# A helical minibinder for a sigma-70 domain protein

The surface this binder covers is almost entirely helical, with aromatic and aliphatic side chains bordered by charged ones. It belongs to an RNA polymerase sigma-70 domain-containing protein from Phyllobacteriaceae, and the 85-residue binder lays two helices across it.

Target sequence: MEHLNPEFTVAEHWAHLWEWFWELSAARSQGFSGPNPISYSEIADWAELTGNLIRRVEIAIIRKMDAAFLSANAVEQAEAAERAKQKKD

Starting binder: MSKREKRKELIEEIRKINETLMKLAKYLLELVEREEEEAEYAAESGSEEASEEAERDYELEEDVLEKFAKAIRKLIRKMRELAKI

The two are predicted to dock like this:
């Protein structure tokens, strides 16, 4: 994680949405088959606990980023499962 | 290439993907804000030009989300590769 984050926080005012997404993603609930969508209650708790002032449009963007992340994660899980089945055969 | 050199290369690749994701997130915010302003103006004024620009910004938003998802997939794959060495 060290190299994922070292330049992230100091110089880039416009980078806050990705930073916020990662913070929310790290704390999100998990279901049986993978991560659950980031809920509005999780965003509300996060904003209150961290002191972040999040705007309505930024919440909408985080939801769009979350949908894209979940889709990407599902594709990668499916591809990994397919490789495992082929090795077994 | 040594395991140390391969590890450094993967870490740098992951850093670059993370930077791309940050830039895509910023651009996505700009597009959504611009789209909302254009759509509001179009609704208030009846401007067809503003309506067409909002639609183009929405199409760009969809393109950015597709690129975001692809970059996330690359990130996942590179992190798995790093974990193996």
């Amino acid at each position: 994680m060290e190299h994922l984050n070292p330049e992230f926080t100091v110089a880039e005012h416009w980078a806050h949405l990705w930073e916020w997404f990662w913070e929310l993603s790290a704390a999100r609930s998990q279901g049986f088959s993978g991560p659950n969508p980031i809920s509005y209650s999780e965003i509300a708790d996060w904003a209150e606990l961290t002191g972040n002032l999040i705007r309505r449009v930024e919440i909408a963007i985080i939801r769009k980023m979350d949908a894209a992340f979940l889709s990407a994660n599902a594709v990668e899980q499916a591809e990994a499962a397919e490789r495992a089945k082929q090795k077994k055969d | 290439m040594s395991k140390r050199e391969k590890r450094k290369e993967l870490i740098e690749e992951i850093r670059k993907i993370n930077e791309t994701l940050m830039k895509l997130a910023k651009y996505l915010l700009e597009l959504v804000e611009r789209e909302e302003e254009e759509a509001e103006y179009a609704a208030e004024s009846g401007s067809e030009e503003a309506s067409e620009e909002a639609e183009r910004d929405y199409e760009l938003e969809e393109d950015v989300l597709e690129k975001f998802a692809k970059a996330i997939r690359k990130l996942i794959r590179k992190m798995r590769e790093l974990a193996k060495i």

At the start, binder helix 1 runs from target Trp18 past Trp14 and Ile61 to Arg55, while helix 2 follows the target from Lys64 to Arg83. All structures and binding outcomes here are computational estimates, and none has been measured. Each design is built on and compared with the template, the best design up to that point.

## Ile76 to Leu

Replacing Ile76 with Leu leaves predicted binding about the same. Both isomers rest against target Asn73 and Glu76, so the position of the branch seems to matter little. The template keeps Ile.

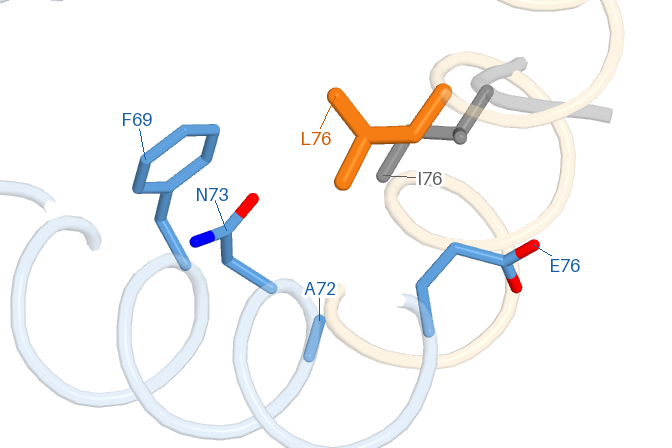
Ile76 to Leu near target Phe69, Ala72, Asn73 and Glu76, with the old side chain gray, the new one orange and the target blue. Only one of the repeated predictions is pictured each time, with dashes for its possible hydrogen bonds; a bond that most other predictions lack is treated as absent in the text.

## Lys26 to Arg

With Arg in place of Lys26, the predicted effect is neutral. Either long, positive side chain lies against target Trp14, and Lys stays.

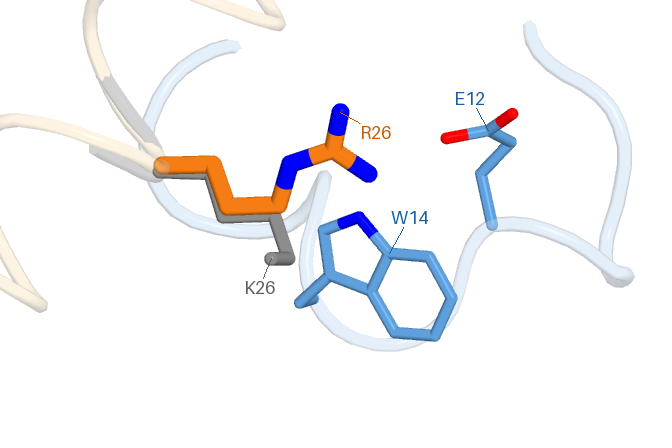
Lys26 to Arg beside target Glu12 and Trp14.

## Leu28 to Ala, Glu33 to Met and Leu65 to Ile

Together these changes are predicted to impair binding. Ala28 hardly reaches target Ile61, which Leu covered, and uncharged Met33 gives up the salt bridge to target Arg55. Ile65 still meets target Lys64. Either loss could contribute, and the set is dropped.

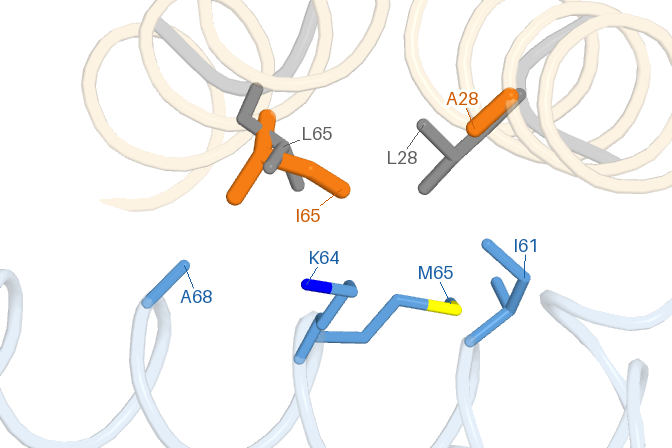
Leu65 to Ile and Leu28 to Ala, with target Ile61, Lys64, Met65 and Ala68.

## Leu21 to Met, Phe68 to Asp and Arg73 to Ala

This design is predicted to bind far more weakly and is discarded. It has no reliable modelled placement, so only the old contacts can be read. Leu21 touches target Trp18, Phe68 sits against target Trp18, Met65 and Ala68, and Arg73 pairs with target Glu76 and Glu79. A carboxylate in Phe68's nonpolar site is plausibly costly, though its share is unknown.

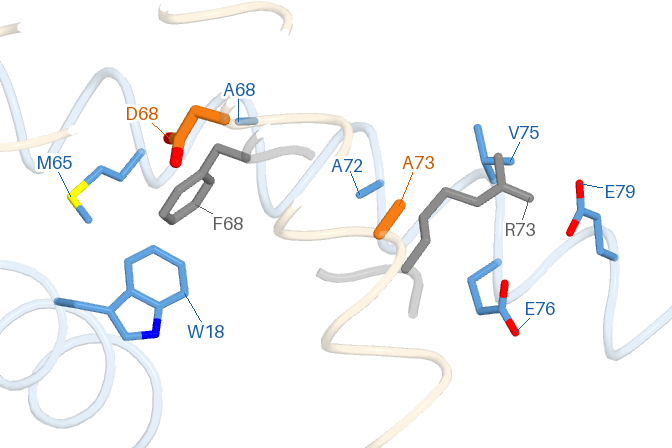
Arg73 to Ala and Phe68 to Asp, with target Trp18, Met65, Glu76 and Glu79.

## Leu21 to Met

On its own, Leu21 to Met is predicted to destabilize the complex. Met still touches target Trp18, but binder Ile72 loses its contact with that ring. The shape of Leu may help organize the packing around the tryptophan, and the template retains it.

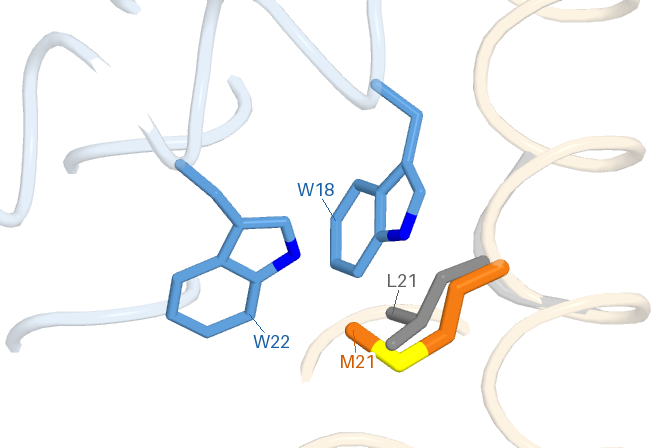
Leu21 to Met beside target Trp18 and Trp22.

## Ala69 to Arg

Changing Ala69 to Arg is predicted to improve binding. Ala only grazes target Ala68 and Ala72, whereas Arg settles against target Ala68. No salt bridge appears, so the benefit probably comes from the longer side chain covering more surface. This design becomes the template.

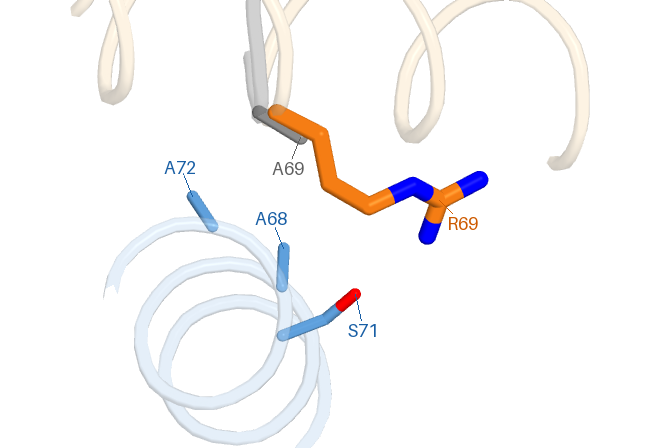
Ala69 to Arg near target Ala68, Ser71 and Ala72.

## Leu29 to Lys, Glu61 to Asp and Arg69 to Glu

The predicted effect of this trio is strongly negative. Lys29 brings a charge to target Leu17 and Ile61 and loses Leu's contacts with target Trp14 and Val57. The shorter Asp61 no longer forms a salt bridge with target Lys64. Glu69 trades target Ala68 for Ala72 and a hydrogen bond to Ser71, which evidently does not compensate. None is kept.

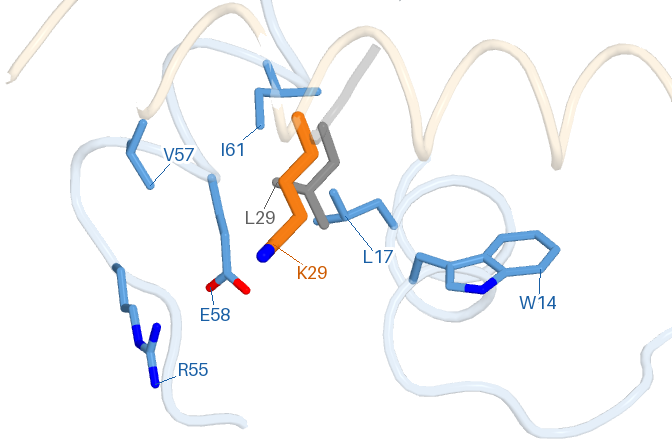
Leu29 to Lys among target Trp14, Leu17, Val57 and Ile61.

## Leu21 to Phe, Met22 to Phe and Arg69 to Gly

These changes are predicted to impair binding severely. Phe21 stays on target Trp18, but Phe22 leaves it for target Ala15, and Gly69 gives up Arg's packing on target Ala68. The added rings may fit poorly around the tryptophan, and glycine may loosen helix 2. The causes cannot be separated, and the template stands.

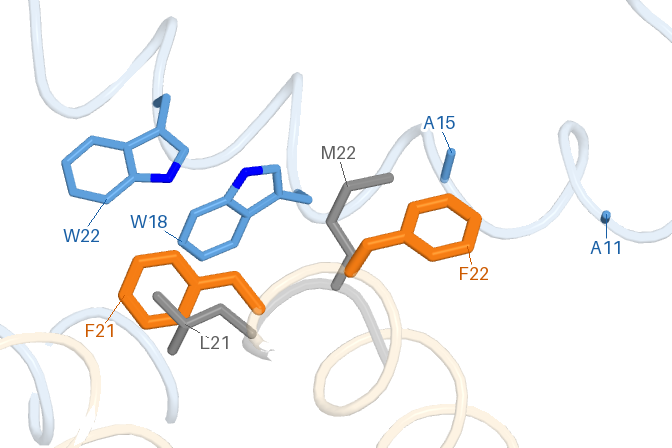
Met22 to Phe and Leu21 to Phe, with target Ala11, Ala15, Trp18 and Trp22.

## Val32 to Gln

With Gln replacing Val32, the binder is predicted to bind more tightly. Gln preserves the contacts with target Val57 and Ile61 and turns a simple contact with target Lys64 into a hydrogen bond. A nonpolar stem with a polar tip seems well suited to this edge of the hydrophobic patch. Binder Ala25 and Arg69 also gain packing, on target Met65 and Ala72 respectively. Gln32 is carried forward.

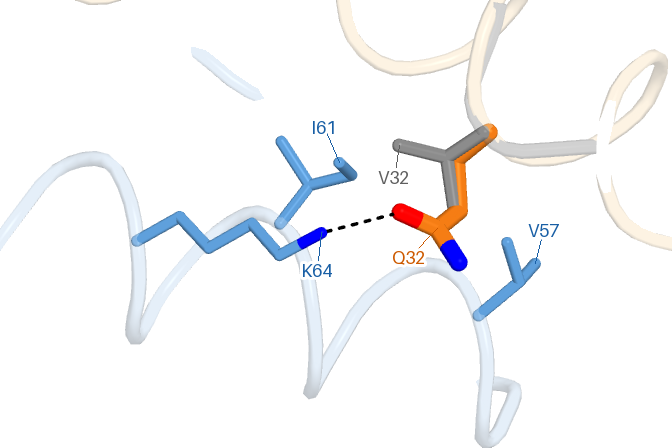
Val32 to Gln beside target Val57, Ile61 and Lys64.

## Leu29 to Asp

Asp in place of Leu29 is predicted to destabilize the complex greatly. Leu touches target Leu17, Val57, Glu58 and Ile61, while Asp keeps only Leu17. Placing a carboxylate against nonpolar surface, near the acidic target Glu58, is a likely penalty. The change is dropped.

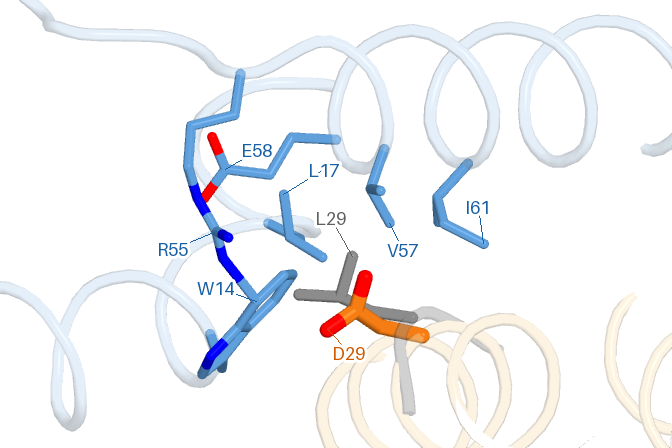
Leu29 to Asp among target Leu17, Val57, Glu58 and Ile61.

## Arg73 to Tyr

Predicted binding holds steady when Arg73 becomes Tyr. Hydrogen bonds replace the salt bridges to target Glu76 and Glu79, and the ring lies against both residues and target Val75. A positive charge thus seems optional here, although the template keeps Arg.

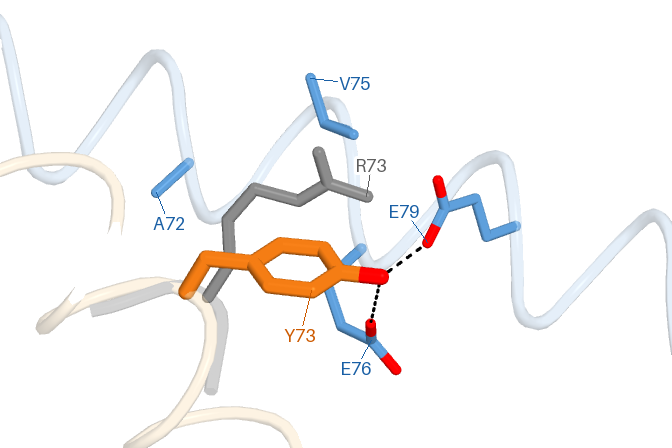
Arg73 to Tyr near target Ala72, Val75, Glu76 and Glu79.

## Arg80 to Trp

Arg80 to Trp makes no clear difference to predicted binding. Arg's salt bridge and backbone hydrogen bond to target Glu76 disappear, but so does its unfavorable proximity to target Arg83. Trp instead covers target Glu76, Gln77 and Ala80. Gains and losses may cancel, and Arg remains.

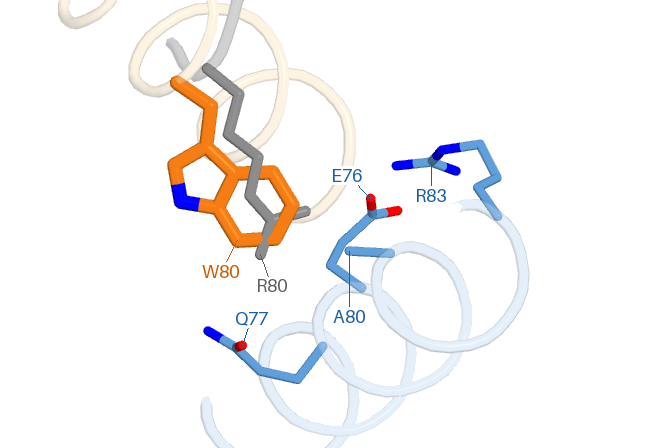
Arg80 to Trp near target Glu76, Gln77, Ala80 and Arg83.

## Leu29 to Gly, Ile72 to Met and Arg73 to Lys

This combination is predicted to stabilize the complex. Gly29 gives up most of Leu's packing, and Met72 meets the same target Trp18, Phe69 and Ala72 as Ile. Lys73 keeps the salt bridge to target Glu79 but loses the one to Glu76.

Elsewhere, binder Lys26, Glu30 and Arg69 gain contacts with target Ala15, Val10 and Ser71 respectively, while binder Leu28 comes away from target Ile61. The binder may have reseated slightly, but the contacts do not single out a cause. All three changes enter the template.

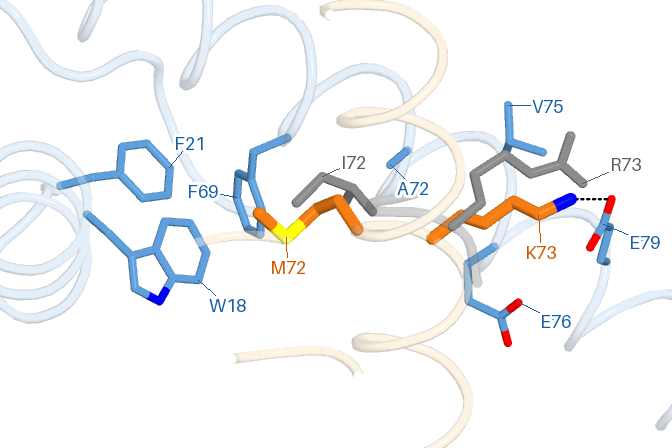
Arg73 to Lys and Ile72 to Met, with target Trp18, Phe69, Ala72, Glu76 and Glu79.

## Lys84 to Glu

Reversing the charge of Lys84 with Glu has essentially no predicted effect. Neither side chain makes lasting contact with the target, and Lys stays.

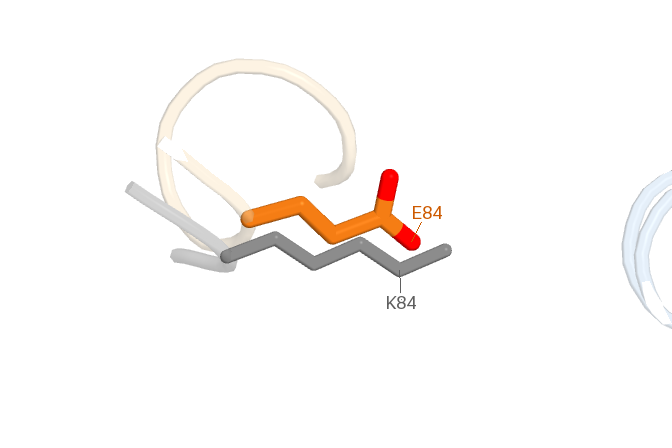
Lys84 to Glu, with no target residue close enough to be drawn.

## Ala25 to Val

Val in place of Ala25 is predicted to bind about equally well. It adds target Leu17 to the existing contact with Met65, while binder Leu75 loses target Trp22. There appears to be room for a larger side chain without a net benefit, so Ala is retained.

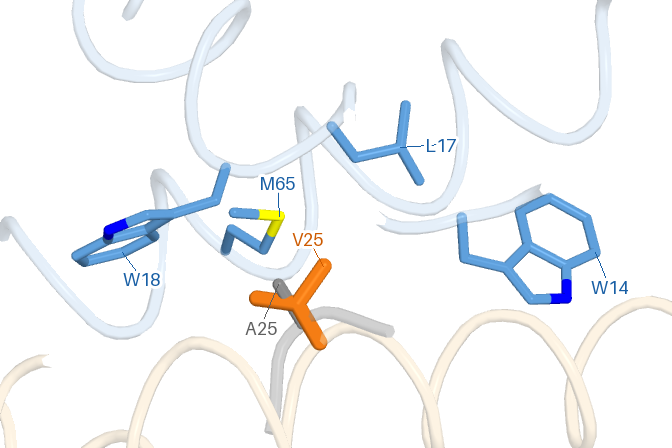
Ala25 to Val among target Trp14, Leu17, Trp18 and Met65.

## Lys26 to Ser, Gly29 to Glu and Phe68 to Trp

The resulting design is predicted to bind much more weakly. Ser26 is too short to cover target Trp14 and Ala15. Glu29 forms a salt bridge with target Arg55 but sits against Leu17 and close to the like-charged Glu58. Trp68 gains target Phe21 and Phe69 while losing Trp18. Binder Glu30, Glu33 and Glu36 also lose contacts, suggesting that helix 1 is disturbed. No one change can be blamed, and all are dropped.

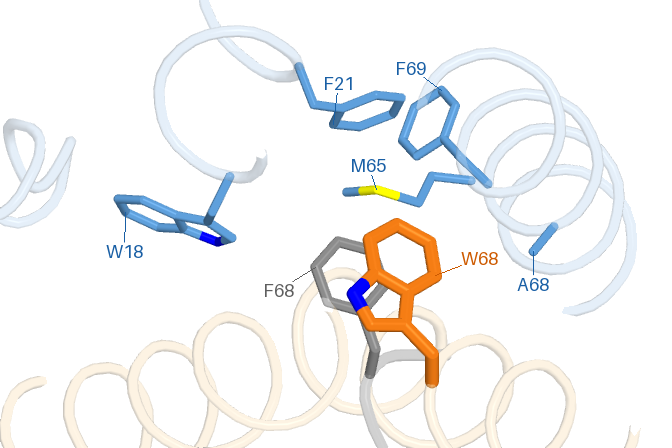
Phe68 to Trp among target Trp18, Phe21, Met65, Ala68 and Phe69.

## Asn18 to Thr, Lys26 to Arg and Gly29 to Leu

The predicted effect of this set is negligible. Thr18 touches target Trp18 without Asn's hydrogen bond, and Arg26 only brushes target Trp14. Leu29 regains target Leu17, Val57, Glu58 and Ile61, while binder Glu30 and Glu33 leave target Val10 and Trp14. Both Leu and Gly therefore seem workable at position 29, which points to charge, more than lost packing, as the trouble with Asp. The template is unchanged.

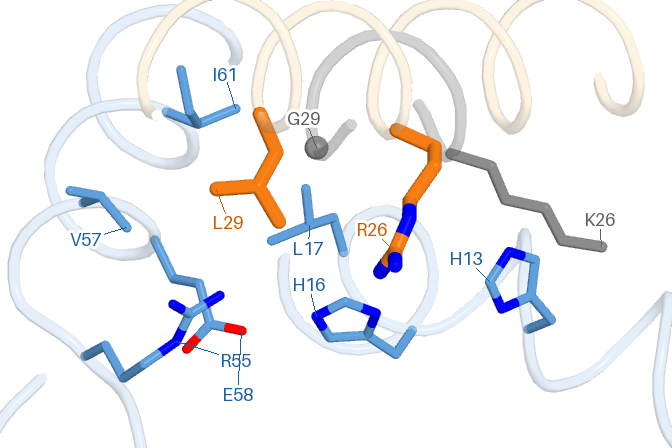
Gly29 to Leu and Lys26 to Arg, with target His13, His16, Leu17, Val57 and Ile61.

## Asn18 to Thr, Ala25 to Ile and Lys73 to Tyr

With these changes, predicted binding stays level. Ile25 extends from target Met65 to Trp14, Leu17 and Trp18, but binder Phe68 loses Trp18, and Thr18 again lacks the hydrogen bond to it. Tyr73 exchanges the salt bridge to target Glu79 for a hydrogen bond. The new packing may merely replace the old, and the set is not adopted.

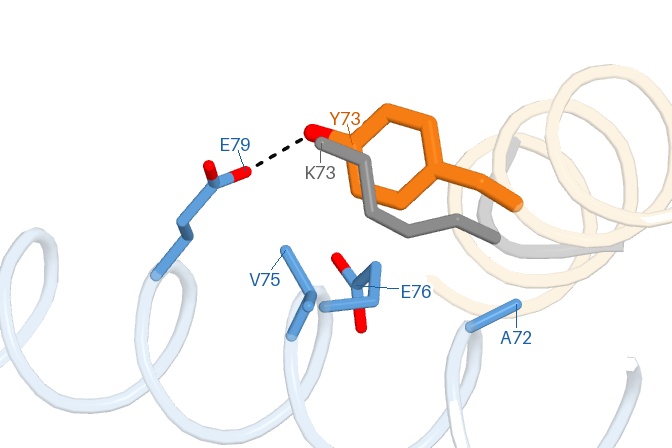
Lys73 to Tyr near target Ala72, Val75, Glu76 and Glu79.

## Leu28 to Phe, Phe68 to Leu and Met72 to Gln

These changes are predicted to impair binding sharply, and the modelled placement is too uncertain to give new contacts. In the template, Leu28 is marginal to the interface, whereas Phe68 and Met72 both press on target Trp18. Shrinking one and making the other polar could undo that core, though bulky Phe28 may also contribute. The design is set aside.

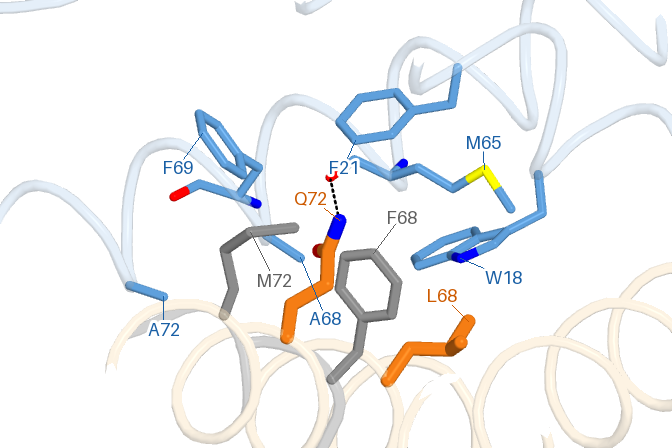
Met72 to Gln and Phe68 to Leu, with target Trp18, Met65, Ala68, Phe69 and Ala72.

## The best design and what the target wants

The best design carries Leu29 to Gly, Val32 to Gln, Ala69 to Arg, Ile72 to Met and Arg73 to Lys. It is predicted to bind far more tightly than the starting binder, with a confidently modelled interface.

Final binder: MSKREKRKELIEEIRKINETLMKLAKYLGELQEREEEEAEYAAESGSEEASEEAERDYELEEDVLEKFRKAMKKLIRKMRELAKI

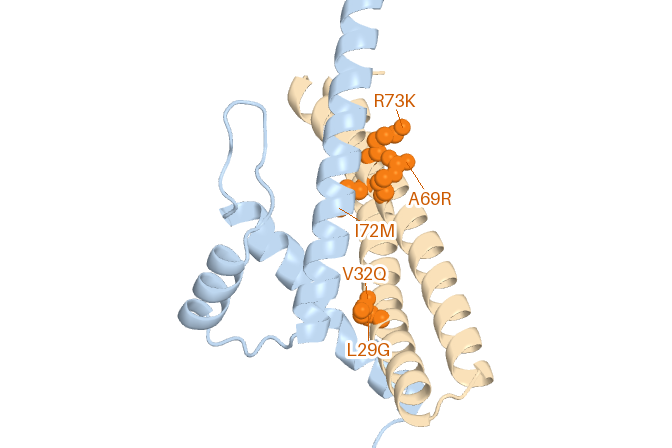
The final complex, with the target pale blue, the binder pale orange and side chains that differ from the start as orange spheres.

The predictions favor a hydrophobic core around target Trp18, Met65 and Phe69, supplied by binder Leu21, Met22, Phe68 and Met or Ile at position 72. Even Met at position 21 is predicted to weaken binding. Every design that replaces Phe68 fares much worse, though always with other changes present.

Around that core, the predictions favor long side chains with polar tips: binder Gln32 reaching target Lys64, and binder Arg69 lying along target Ala68, Ser71 and Ala72. Binder position 73 accepts Arg, Lys or Tyr, each able to bond with target Glu79. The salt bridge from binder Glu61 to target Lys64 seems worth keeping, although it is never tested alone. Binder positions 25, 76, 80 and 84 tolerate the substitutions tried.

The predictions argue against charge at binder position 29, most directly Asp, and against polar replacements in the core. They also give little reward for extra bulk or a new polar bond when it comes at the expense of existing packing on target Trp14 and Trp18.